# Design review: a minibinder for a pyruvate:ferredoxin oxidoreductase core domain

The target is a bacterial pyruvate:ferredoxin oxidoreductase core domain-containing protein.

Target sequence: MEEYNLEGAEIVFAAYGTVSRIVKNAIKALEKEGIKAGLIRPITLWPFPKANFLKAADMPSVKAFMSVEMSMGQMVEDVELSVKGKKPVYFYGRTGGMIPTPKAIVEEAKKILGGAK

Starting binder, 77 residues: DEEQKEFLEDMLEDARIIAYYLERGAGDSEYEVEKLSSGPFDIDLVVLKRISDNEYLLSAFNPNGEEVPVFRIYRVN

Here is the predicted structure of the unmutated complex.
Amino acid sequence: MEEYNLEGAEIVFAAYGTVSRIVKNAIKALEKEGIKAGLIRPITLWPFPKANFLKAADMPSVKAFMSVEMSMGQMVEDVELSVKGKKPVYFYGRTGGMIPTPKAIVEEAKKILGGAK
Amino acid sequence: DEEQKEFLEDMLEDARIIAYYLERGAGDSEYEVEKLSSGPFDIDLVVLKRISDNEYLLSAFNPNGEEVPVFRIYRVN
Repeated sequence: MEEYNLEGAEIVFAAYGTVSRIVKNAIKALEKEGIKAGLIRPITLWPFPKANFLKAADMPSVKAFMSVEMSMGQMVEDVELSVKGKKPVYFYGRTGGMIPTPKAIVEEAKKILGGAK
Repeated sequence: DEEQKEFLEDMLEDARIIAYYLERGAGDSEYEVEKLSSGPFDIDLVVLKRISDNEYLLSAFNPNGEEVPVFRIYRVN
């Protein structure tokens, strides 16, 4: 498991594999717009790093989580269970095998943070 | 070359995790991961395609922009 840029994060992403590289680029882009974002990257899913997600959910700065996945939408369920309803958990994935882009992730994060009152 | 190795390792991570979730969704299933290509690849682009009920291809793109299957994820039972 890897943690990236969690201090002061307003939104925390969950991503693995090649998607985690894309998420890190989105985090850098968000920072340029004054939005702090972090990543929790599971390297293996057994065991799932529940404690890391729960700890992040308890951070006052963290307003939401987003699971960024290639079209499967299964890791978001593990994140939801780990966070125990303390903060909202969102899913971003594309059907048809399309690759998430940093721009798309940034746009979704801004929508969530701007609209999540 | 080091970047190519890291990319391939990240793709293998993708493939193994995809196989895990597929197995969890069908509790008696076993999925295997078969490597189909070693590169070189454009390291920014990955595509997952379902090619049948029990078979997926995880592809990258070569420097000419052509899609190249890299890992096959398939049910063996």

Every structure and outcome described here is a computed prediction, and binding has not been measured.

## Round 1: leucine in place of Ile43

The starting design is the first reference. Its loop residue Ile43, which only grazes target Arg21, becomes leucine. The prediction is essentially unchanged, and isoleucine stays. Leucine makes the same marginal contact, which probably leaves little to distinguish the isomers.

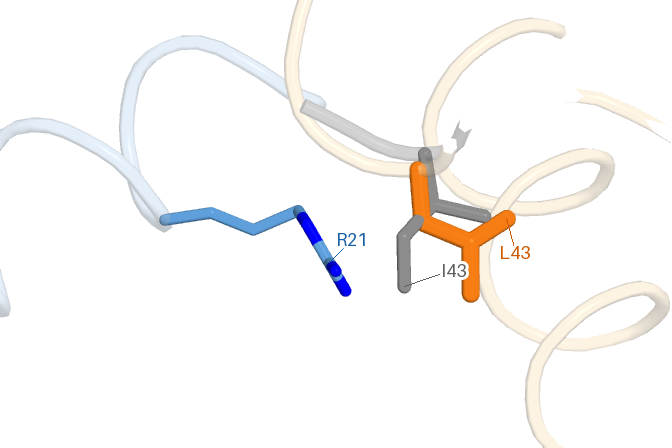
Leucine in place of binder Ile43 beside target Arg21, with the old side chain gray, the new one orange and the target blue. These views use one predicted model apiece and draw its polar contacts as dashes; the text goes by what most predictions agree on, which may be fewer bonds.

## Round 2: lysine in place of Ser38, isoleucine in place of Leu48

Binder Ser38 lies in a loop without lasting target contact, while Leu48, on the second strand, brushes target Met70, Ser71, Gly96 and Gly97. Mutating both brings neither a predicted gain nor a loss, and the reference stands. The variant's placement on the target is uncertain, so contacts cannot explain the result.

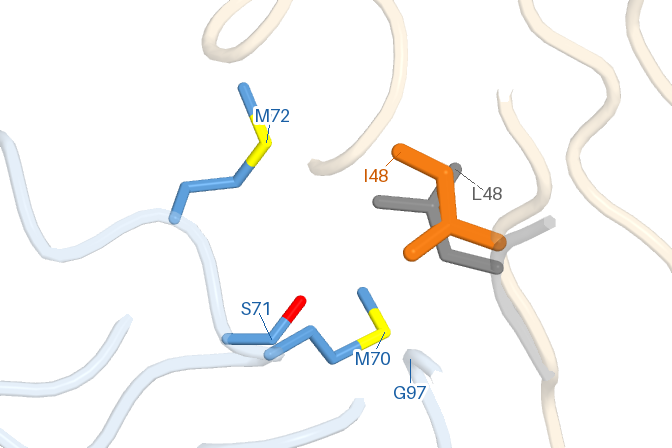
Isoleucine in place of binder Leu48, with target Met70, Ser71, Met72 and Gly97.

## Round 3: tryptophan in place of Val47

Val47, on the binder's second strand, scarcely reaches target Gly97 and Ile99. Tryptophan gives a large predicted gain, and this design becomes the reference.

The new residue lies against target Gly97 and Met98 and hydrogen-bonds to the backbone of Gly96. Glycines leave a loop's backbone exposed, which plausibly suits a broad, flat ring carrying a hydrogen-bond donor. Nearby, binder Val46 now rests on target Ile99, and binder Ile43 gains a backbone hydrogen bond to target Arg21, while binder Asp10 loses its salt bridge to that arginine.

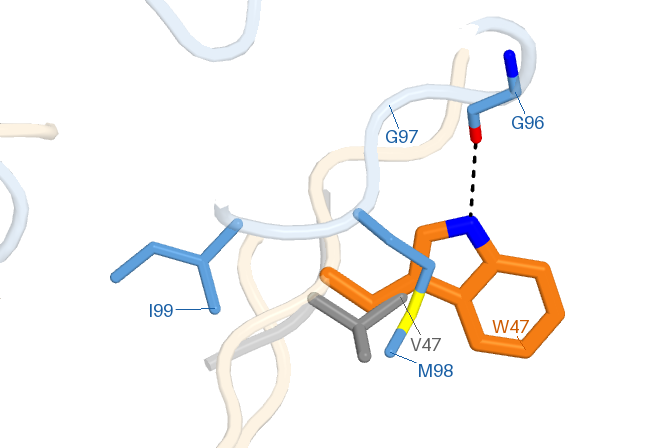
Tryptophan in place of binder Val47, with target Gly96, Gly97, Met98 and Ile99.

## Round 4: glutamine in place of Glu13, lysine in place of Arg24

Both positions are on the binder's first helix. Glu13 forms a salt bridge with target Arg41, hydrogen-bonds to the backbone of target Gly17, and sits against target Gly17 and Ile43. Binder Arg24 pairs with target Asp78.

The result is a large predicted loss, with no reliable placement of the binder. Glutamine removes a charge and lysine shortens the reach of another, so either could be responsible.

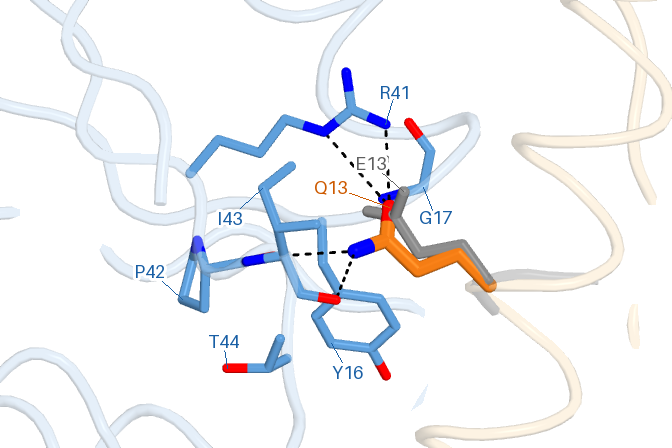
Glutamine in place of binder Glu13, with target residues including Gly17, Arg41 and Ile43.

## Round 5: methionine in place of Glu13

Here binder Glu13, the partner of target Arg41 and Gly17, changes alone. A large predicted loss follows, and the complex is poorly defined. Methionine has comparable length but cannot form the salt bridge and accepts hydrogen bonds weakly, suggesting that filling the space is not enough.

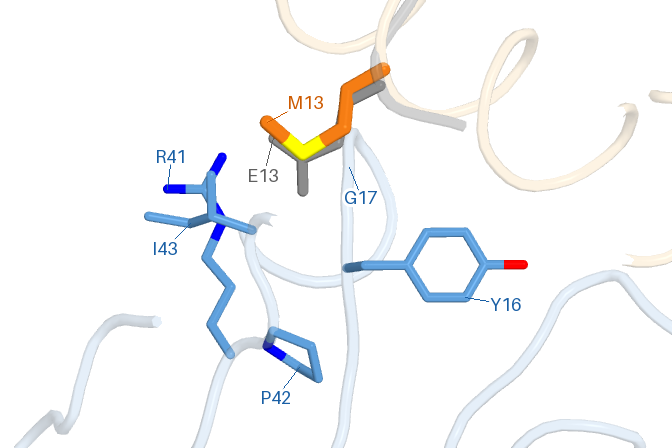
Methionine in place of binder Glu13, with target Tyr16, Gly17, Arg41, Pro42 and Ile43.

## Round 6: isoleucine in place of Val46

Binder loop residue Val46 nestles against target Thr18, Met70 and Ile99, and its backbone hydrogen-bonds to that of Ile99. Isoleucine adds one carbon. The predicted loss is large, leaving no dependable arrangement to inspect. The site may be too tight to take extra bulk while preserving the backbone pairing.

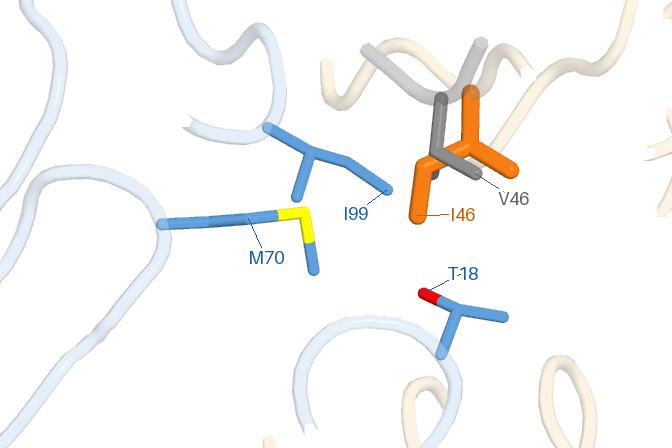
Isoleucine in place of binder Val46, with target Thr18, Met70 and Ile99.

## Round 7: asparagine in place of Tyr21

From the binder's first helix, Tyr21 contacts target Leu45, Gln74 and Met75 and hydrogen-bonds to target Asp78. Asparagine brings a large predicted loss, and the binder's position becomes uncertain. Although polar, it is probably too short to cover the same surface or reach the aspartate.

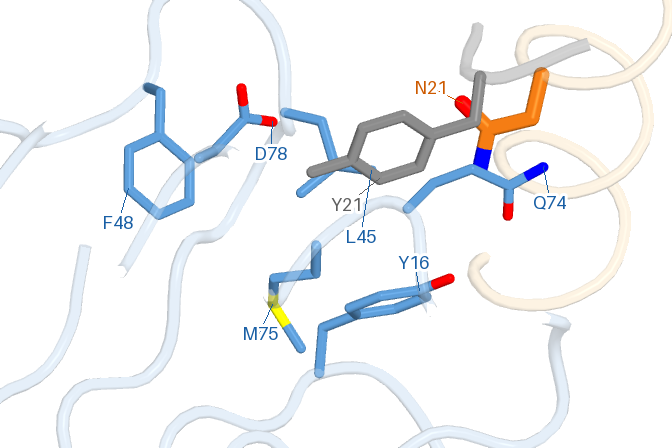
Asparagine in place of binder Tyr21, with target residues including Leu45, Gln74, Met75 and Asp78.

## Round 8: asparagine in place of Asp14, histidine in place of Leu58

Asp14, on the binder's first helix, touches target Gly17, Thr18 and Met70, hydrogen-bonding to both the backbone and side chain of Thr18. Binder Leu58, on the third strand, also meets target Met70.

Together the mutations produce a large predicted loss, without a trustworthy model of the complex. Asparagine may disturb the hydrogen bonds, and histidine may be too polar beside the methionine, but their effects are not separated.

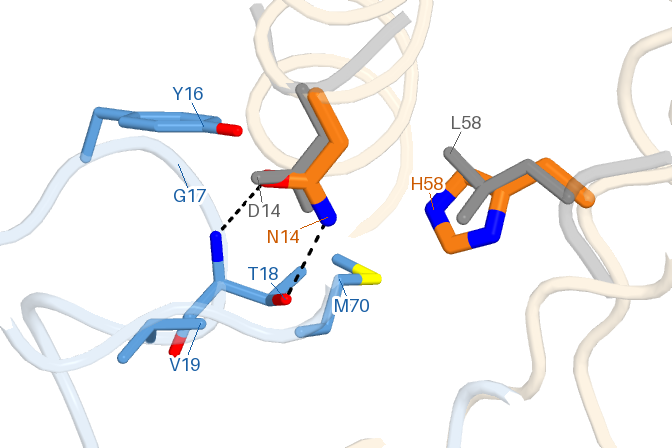
Asparagine in place of binder Asp14 and histidine in place of Leu58, with target residues including Gly17, Thr18 and Met70.

## Round 9: aspartate in place of Glu13

This mutation keeps the charge of binder Glu13 and shortens the side chain that contacts target Gly17, Arg41 and Ile43. It causes a large predicted loss.

Aspartate retains the salt bridge to target Arg41 but loses the backbone hydrogen bond and the packing, while binder Asp10 picks up contact with target Arg21. Taken with the methionine result, this suggests that the position needs both glutamate's carboxylate and its reach.

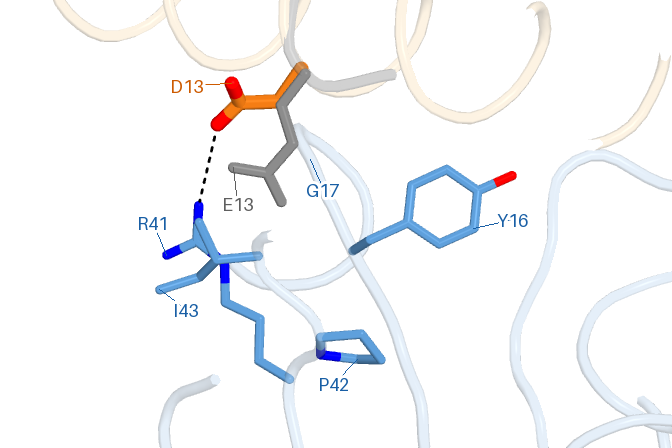
Aspartate in place of binder Glu13, with target Tyr16, Gly17, Arg41, Pro42 and Ile43.

## Round 10: isoleucine in place of Trp47

Binder Trp47 covers target Gly97 and Met98 and hydrogen-bonds to the Gly96 backbone. With isoleucine, the design takes a large predicted loss.

Of those contacts, only Met98 remains. Target Arg21 also returns to its salt bridge with binder Asp10 and loses its hydrogen bond to the binder's Ile43 backbone. Since valine and isoleucine both fall short, tryptophan's ring and donor probably matter more than hydrophobicity alone.

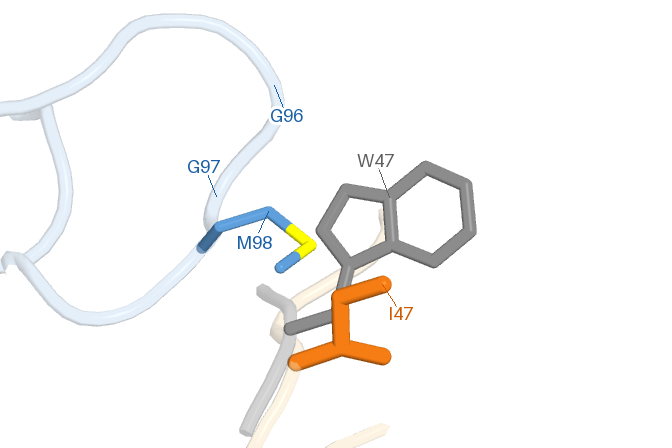
Isoleucine in place of binder Trp47, with target Gly96, Gly97 and Met98.

## Round 11: leucine in place of Arg24

Binder Arg24 forms a salt bridge from the first helix to target Asp78. Substituting leucine leads to a large predicted loss and an unresolved binding mode. The likely cost is the missing positive charge opposite the aspartate.

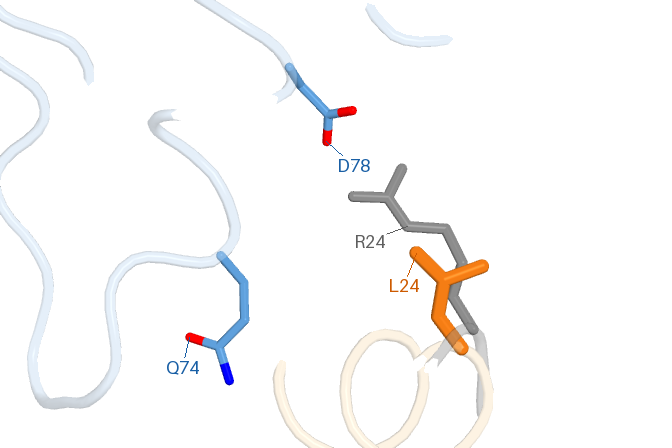
Leucine in place of binder Arg24, with target Gln74 and Asp78.

## Round 12: tyrosine in place of both Leu57 and Phe71

Binder Leu57 and Phe71 sit on the third and fourth strands, and neither touches the target consistently. The pair yields a predicted gain and joins Trp47 in the new reference.

Neither tyrosine makes lasting target contact, but binder Leu48 now settles against target Met70. The mutations may adjust how the sheet presents that residue. The contacts do not establish this, and neither tyrosine can be credited alone.

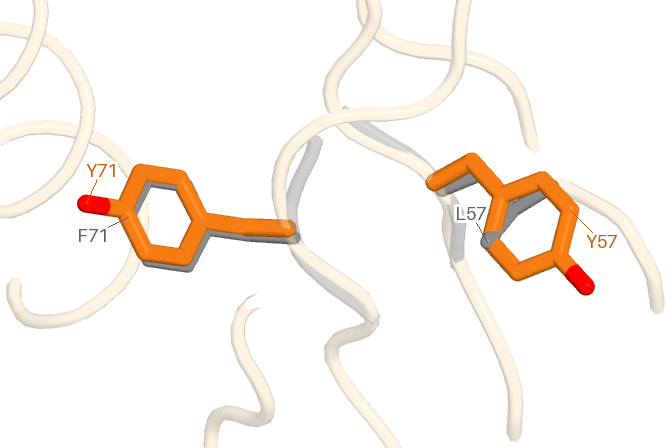
Tyrosine in place of binder Leu57 and Phe71, with no target residue near enough to be drawn.

## Round 13: isoleucine in place of Val46, valine in place of Trp47

Binder Val46 contacts target Thr18, Met70 and Ile99, while its neighbor Trp47 engages target Gly96 through Met98. Against the new reference, this is a large predicted loss, and the binder cannot be placed with confidence. Both mutations plausibly contribute, since each residue is separately disfavored in earlier comparisons.

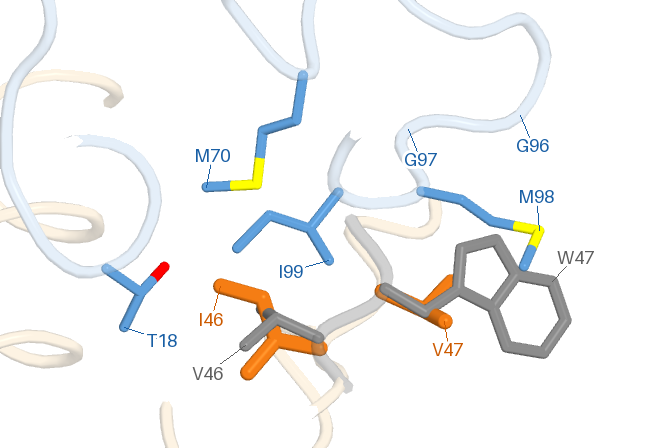
Isoleucine in place of binder Val46 and valine in place of Trp47, with target Thr18, Met70 and Gly96 through Ile99.

## Round 14: tyrosine in place of Ile17

Ile17, on the binder's first helix, rests against target Tyr16 and Leu45. Tyrosine gives a predicted loss and is not kept.

The ring preserves those contacts, extends to target Pro42, Ile43 and Thr44, and hydrogen-bonds to the Thr44 backbone. Binder Glu13 also gains contact with target Tyr16. However, binder Tyr21 comes away from target Leu45, and binder Leu48 from target Met70. The larger residue seems to add local contacts at the expense of the wider fit.

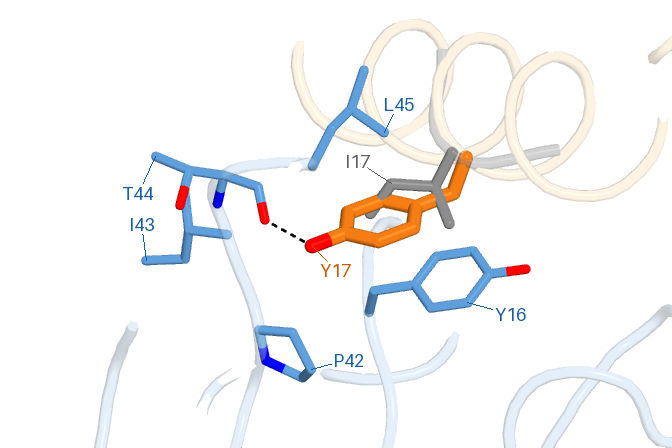
Tyrosine in place of binder Ile17, with target Tyr16 and Pro42 through Leu45.

## Round 15: valine in place of Tyr20

In the reference, Tyr20 on the first helix lies against target Leu45 and Trp46. A large predicted loss accompanies the change to valine. It still touches target Leu45 but misses Trp46, and binder Phe61 loses contact with target Met98. An aromatic ring probably spans this hydrophobic patch in a way that a short side chain cannot.

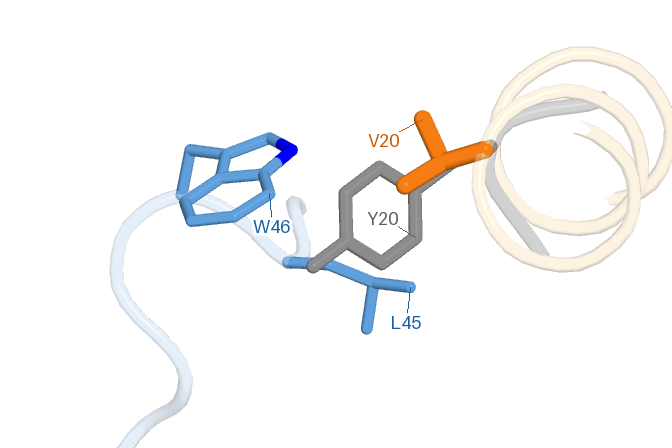
Valine in place of binder Tyr20, with target Leu45 and Trp46.

## Round 16: leucine in place of Tyr21, isoleucine in place of Leu22

Binder Tyr21 engages target Leu45, Gln74, Met75 and Asp78, whereas binder Leu22 only skims Gln74. The double mutant shows a large predicted loss and no well-defined interface. Losing tyrosine's ring and hydroxyl is a plausible cause, given round 7, though the neighboring mutation may contribute.

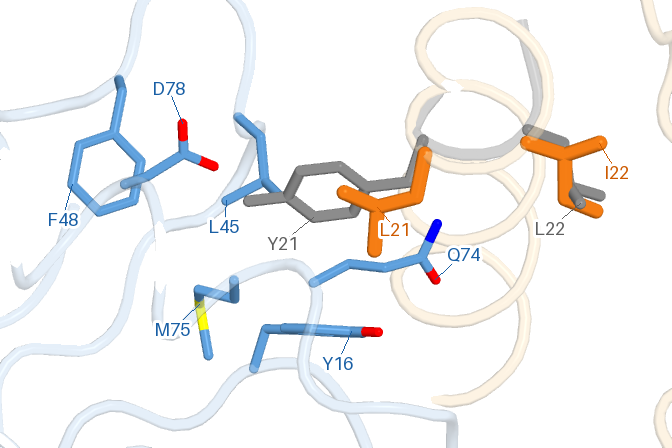
Leucine in place of binder Tyr21 and isoleucine in place of Leu22, with target residues including Leu45, Gln74, Met75 and Asp78.

## Round 17: glutamate in place of Ile43, proline in place of Leu45

In the binder's loop, Ile43 leans on target Arg21 and hydrogen-bonds to it through the backbone. Binder Leu45 lightly touches target Met98 and Ile99. The outcome is a large predicted loss.

Glutamate trades the earlier Arg21 contacts for a salt bridge, and proline remains peripheral. Binder Glu13 loses contact with target Ile43, as does binder Tyr20 with target Trp46. A reshaped loop may shift the helix, but neither mutation is tested alone.

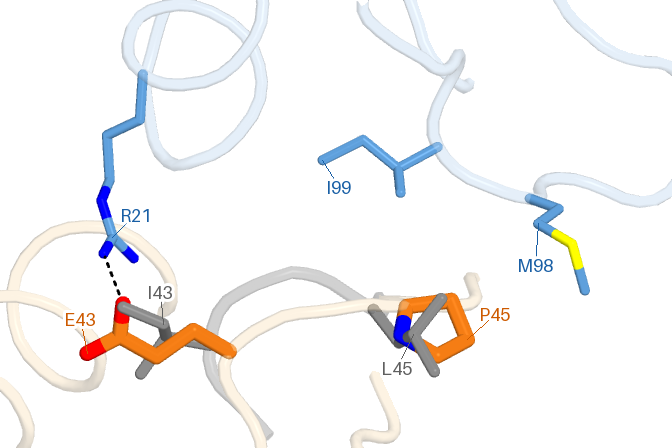
Glutamate in place of binder Ile43 and proline in place of binder Leu45, with target Arg21, Met98 and Ile99.

## Round 18: tyrosine in place of Ile17, glutamate in place of Ile43

Binder Ile17 contacts target Tyr16 and Leu45, and binder Ile43 contacts target Arg21. The combination gives a predicted loss, as the tyrosine does alone.

Tyrosine again reaches the target's Thr44 backbone, and binder Tyr21 again leaves target Leu45. Glutamate forms a salt bridge with target Arg21, which binder Phe7 now also touches. The new charge pair apparently does not offset the tyrosine's cost.

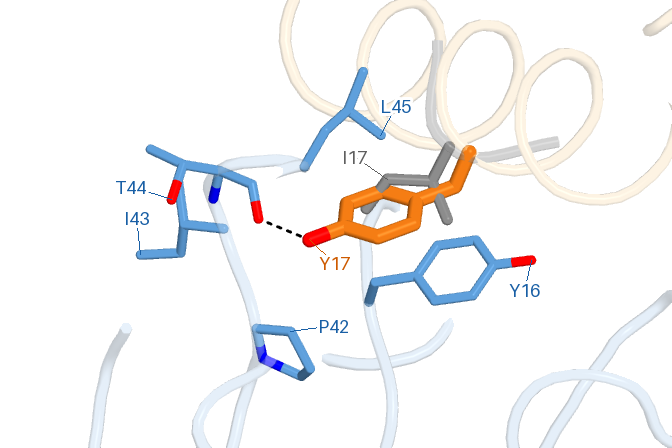
Tyrosine in place of binder Ile17, with target Tyr16, Pro42, Ile43, Thr44 and Leu45.

## Round 19: glutamate in place of Tyr21, lysine in place of Leu45

Binder Tyr21 sits against target Leu45, Gln74 and Met75 and hydrogen-bonds to Asp78, while the binder's own Leu45 grazes target Met98 and Ile99. Introducing both charges results in a large predicted loss, with the binder's orientation in doubt. Glutamate removes the ring and may repel target Asp78, although the lysine's share is unknown.

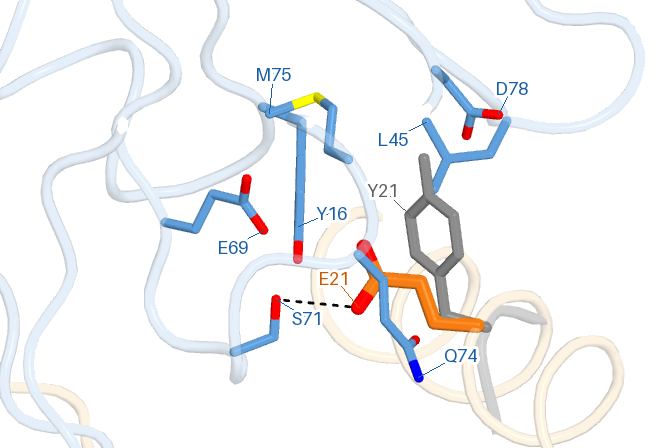
Glutamate in place of binder Tyr21, with target residues including Leu45, Gln74, Met75 and Asp78.

## The design with Trp47, Tyr57 and Tyr71

The best design is the reference from round 12, with tryptophan in place of Val47 and tyrosine in place of Leu57 and Phe71. It represents a large predicted gain over the start, and its interface is modelled with confidence.

Final sequence: DEEQKEFLEDMLEDARIIAYYLERGAGDSEYEVEKLSSGPFDIDLVWLKRISDNEYYLSAFNPNGEEVPVYRIYRVN

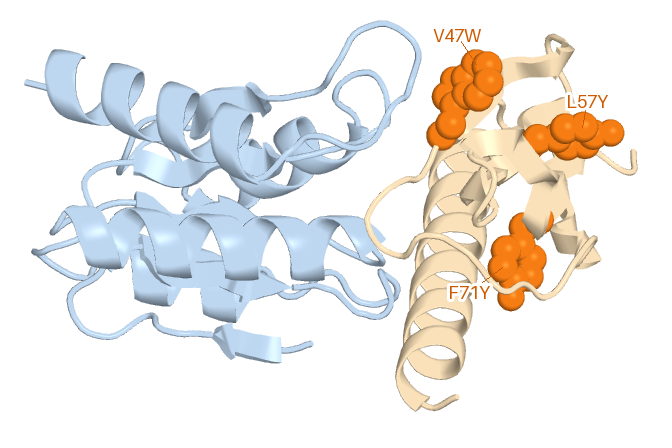
The final complex, with the target pale blue, the binder pale orange and the side chains that differ from the start as orange spheres.

## What the predictions favor

On the binder's first helix, the predictions favor acidic residues facing target Gly17, Thr18 and Arg41. Glu13 appears to need both its charge and its length. Binder Asp14 is tested only in a pair, and the contacts of binder Phe7, Asp10 and Met11 are untested. Further along, the preferred binder residues are a compact, hydrophobic Ile17, aromatic Tyr20 and Tyr21 around target Leu45, and a positive Arg24 opposite target Asp78.

Along target Gly96 through Ile99, the predictions favor backbone pairing by binder Val46 and Leu48, with a small side chain at 46 and tryptophan's broad, hydrogen-bonding ring at 47. The tyrosines at binder positions 57 and 71 help as a pair, apparently indirectly.

The predictions argue against neutralizing binder Glu13 or Arg24, shrinking the interface aromatics, or enlarging binder positions 17 and 46. An added hydrogen bond or salt bridge is no assurance of a predicted gain when existing packing is lost along with it.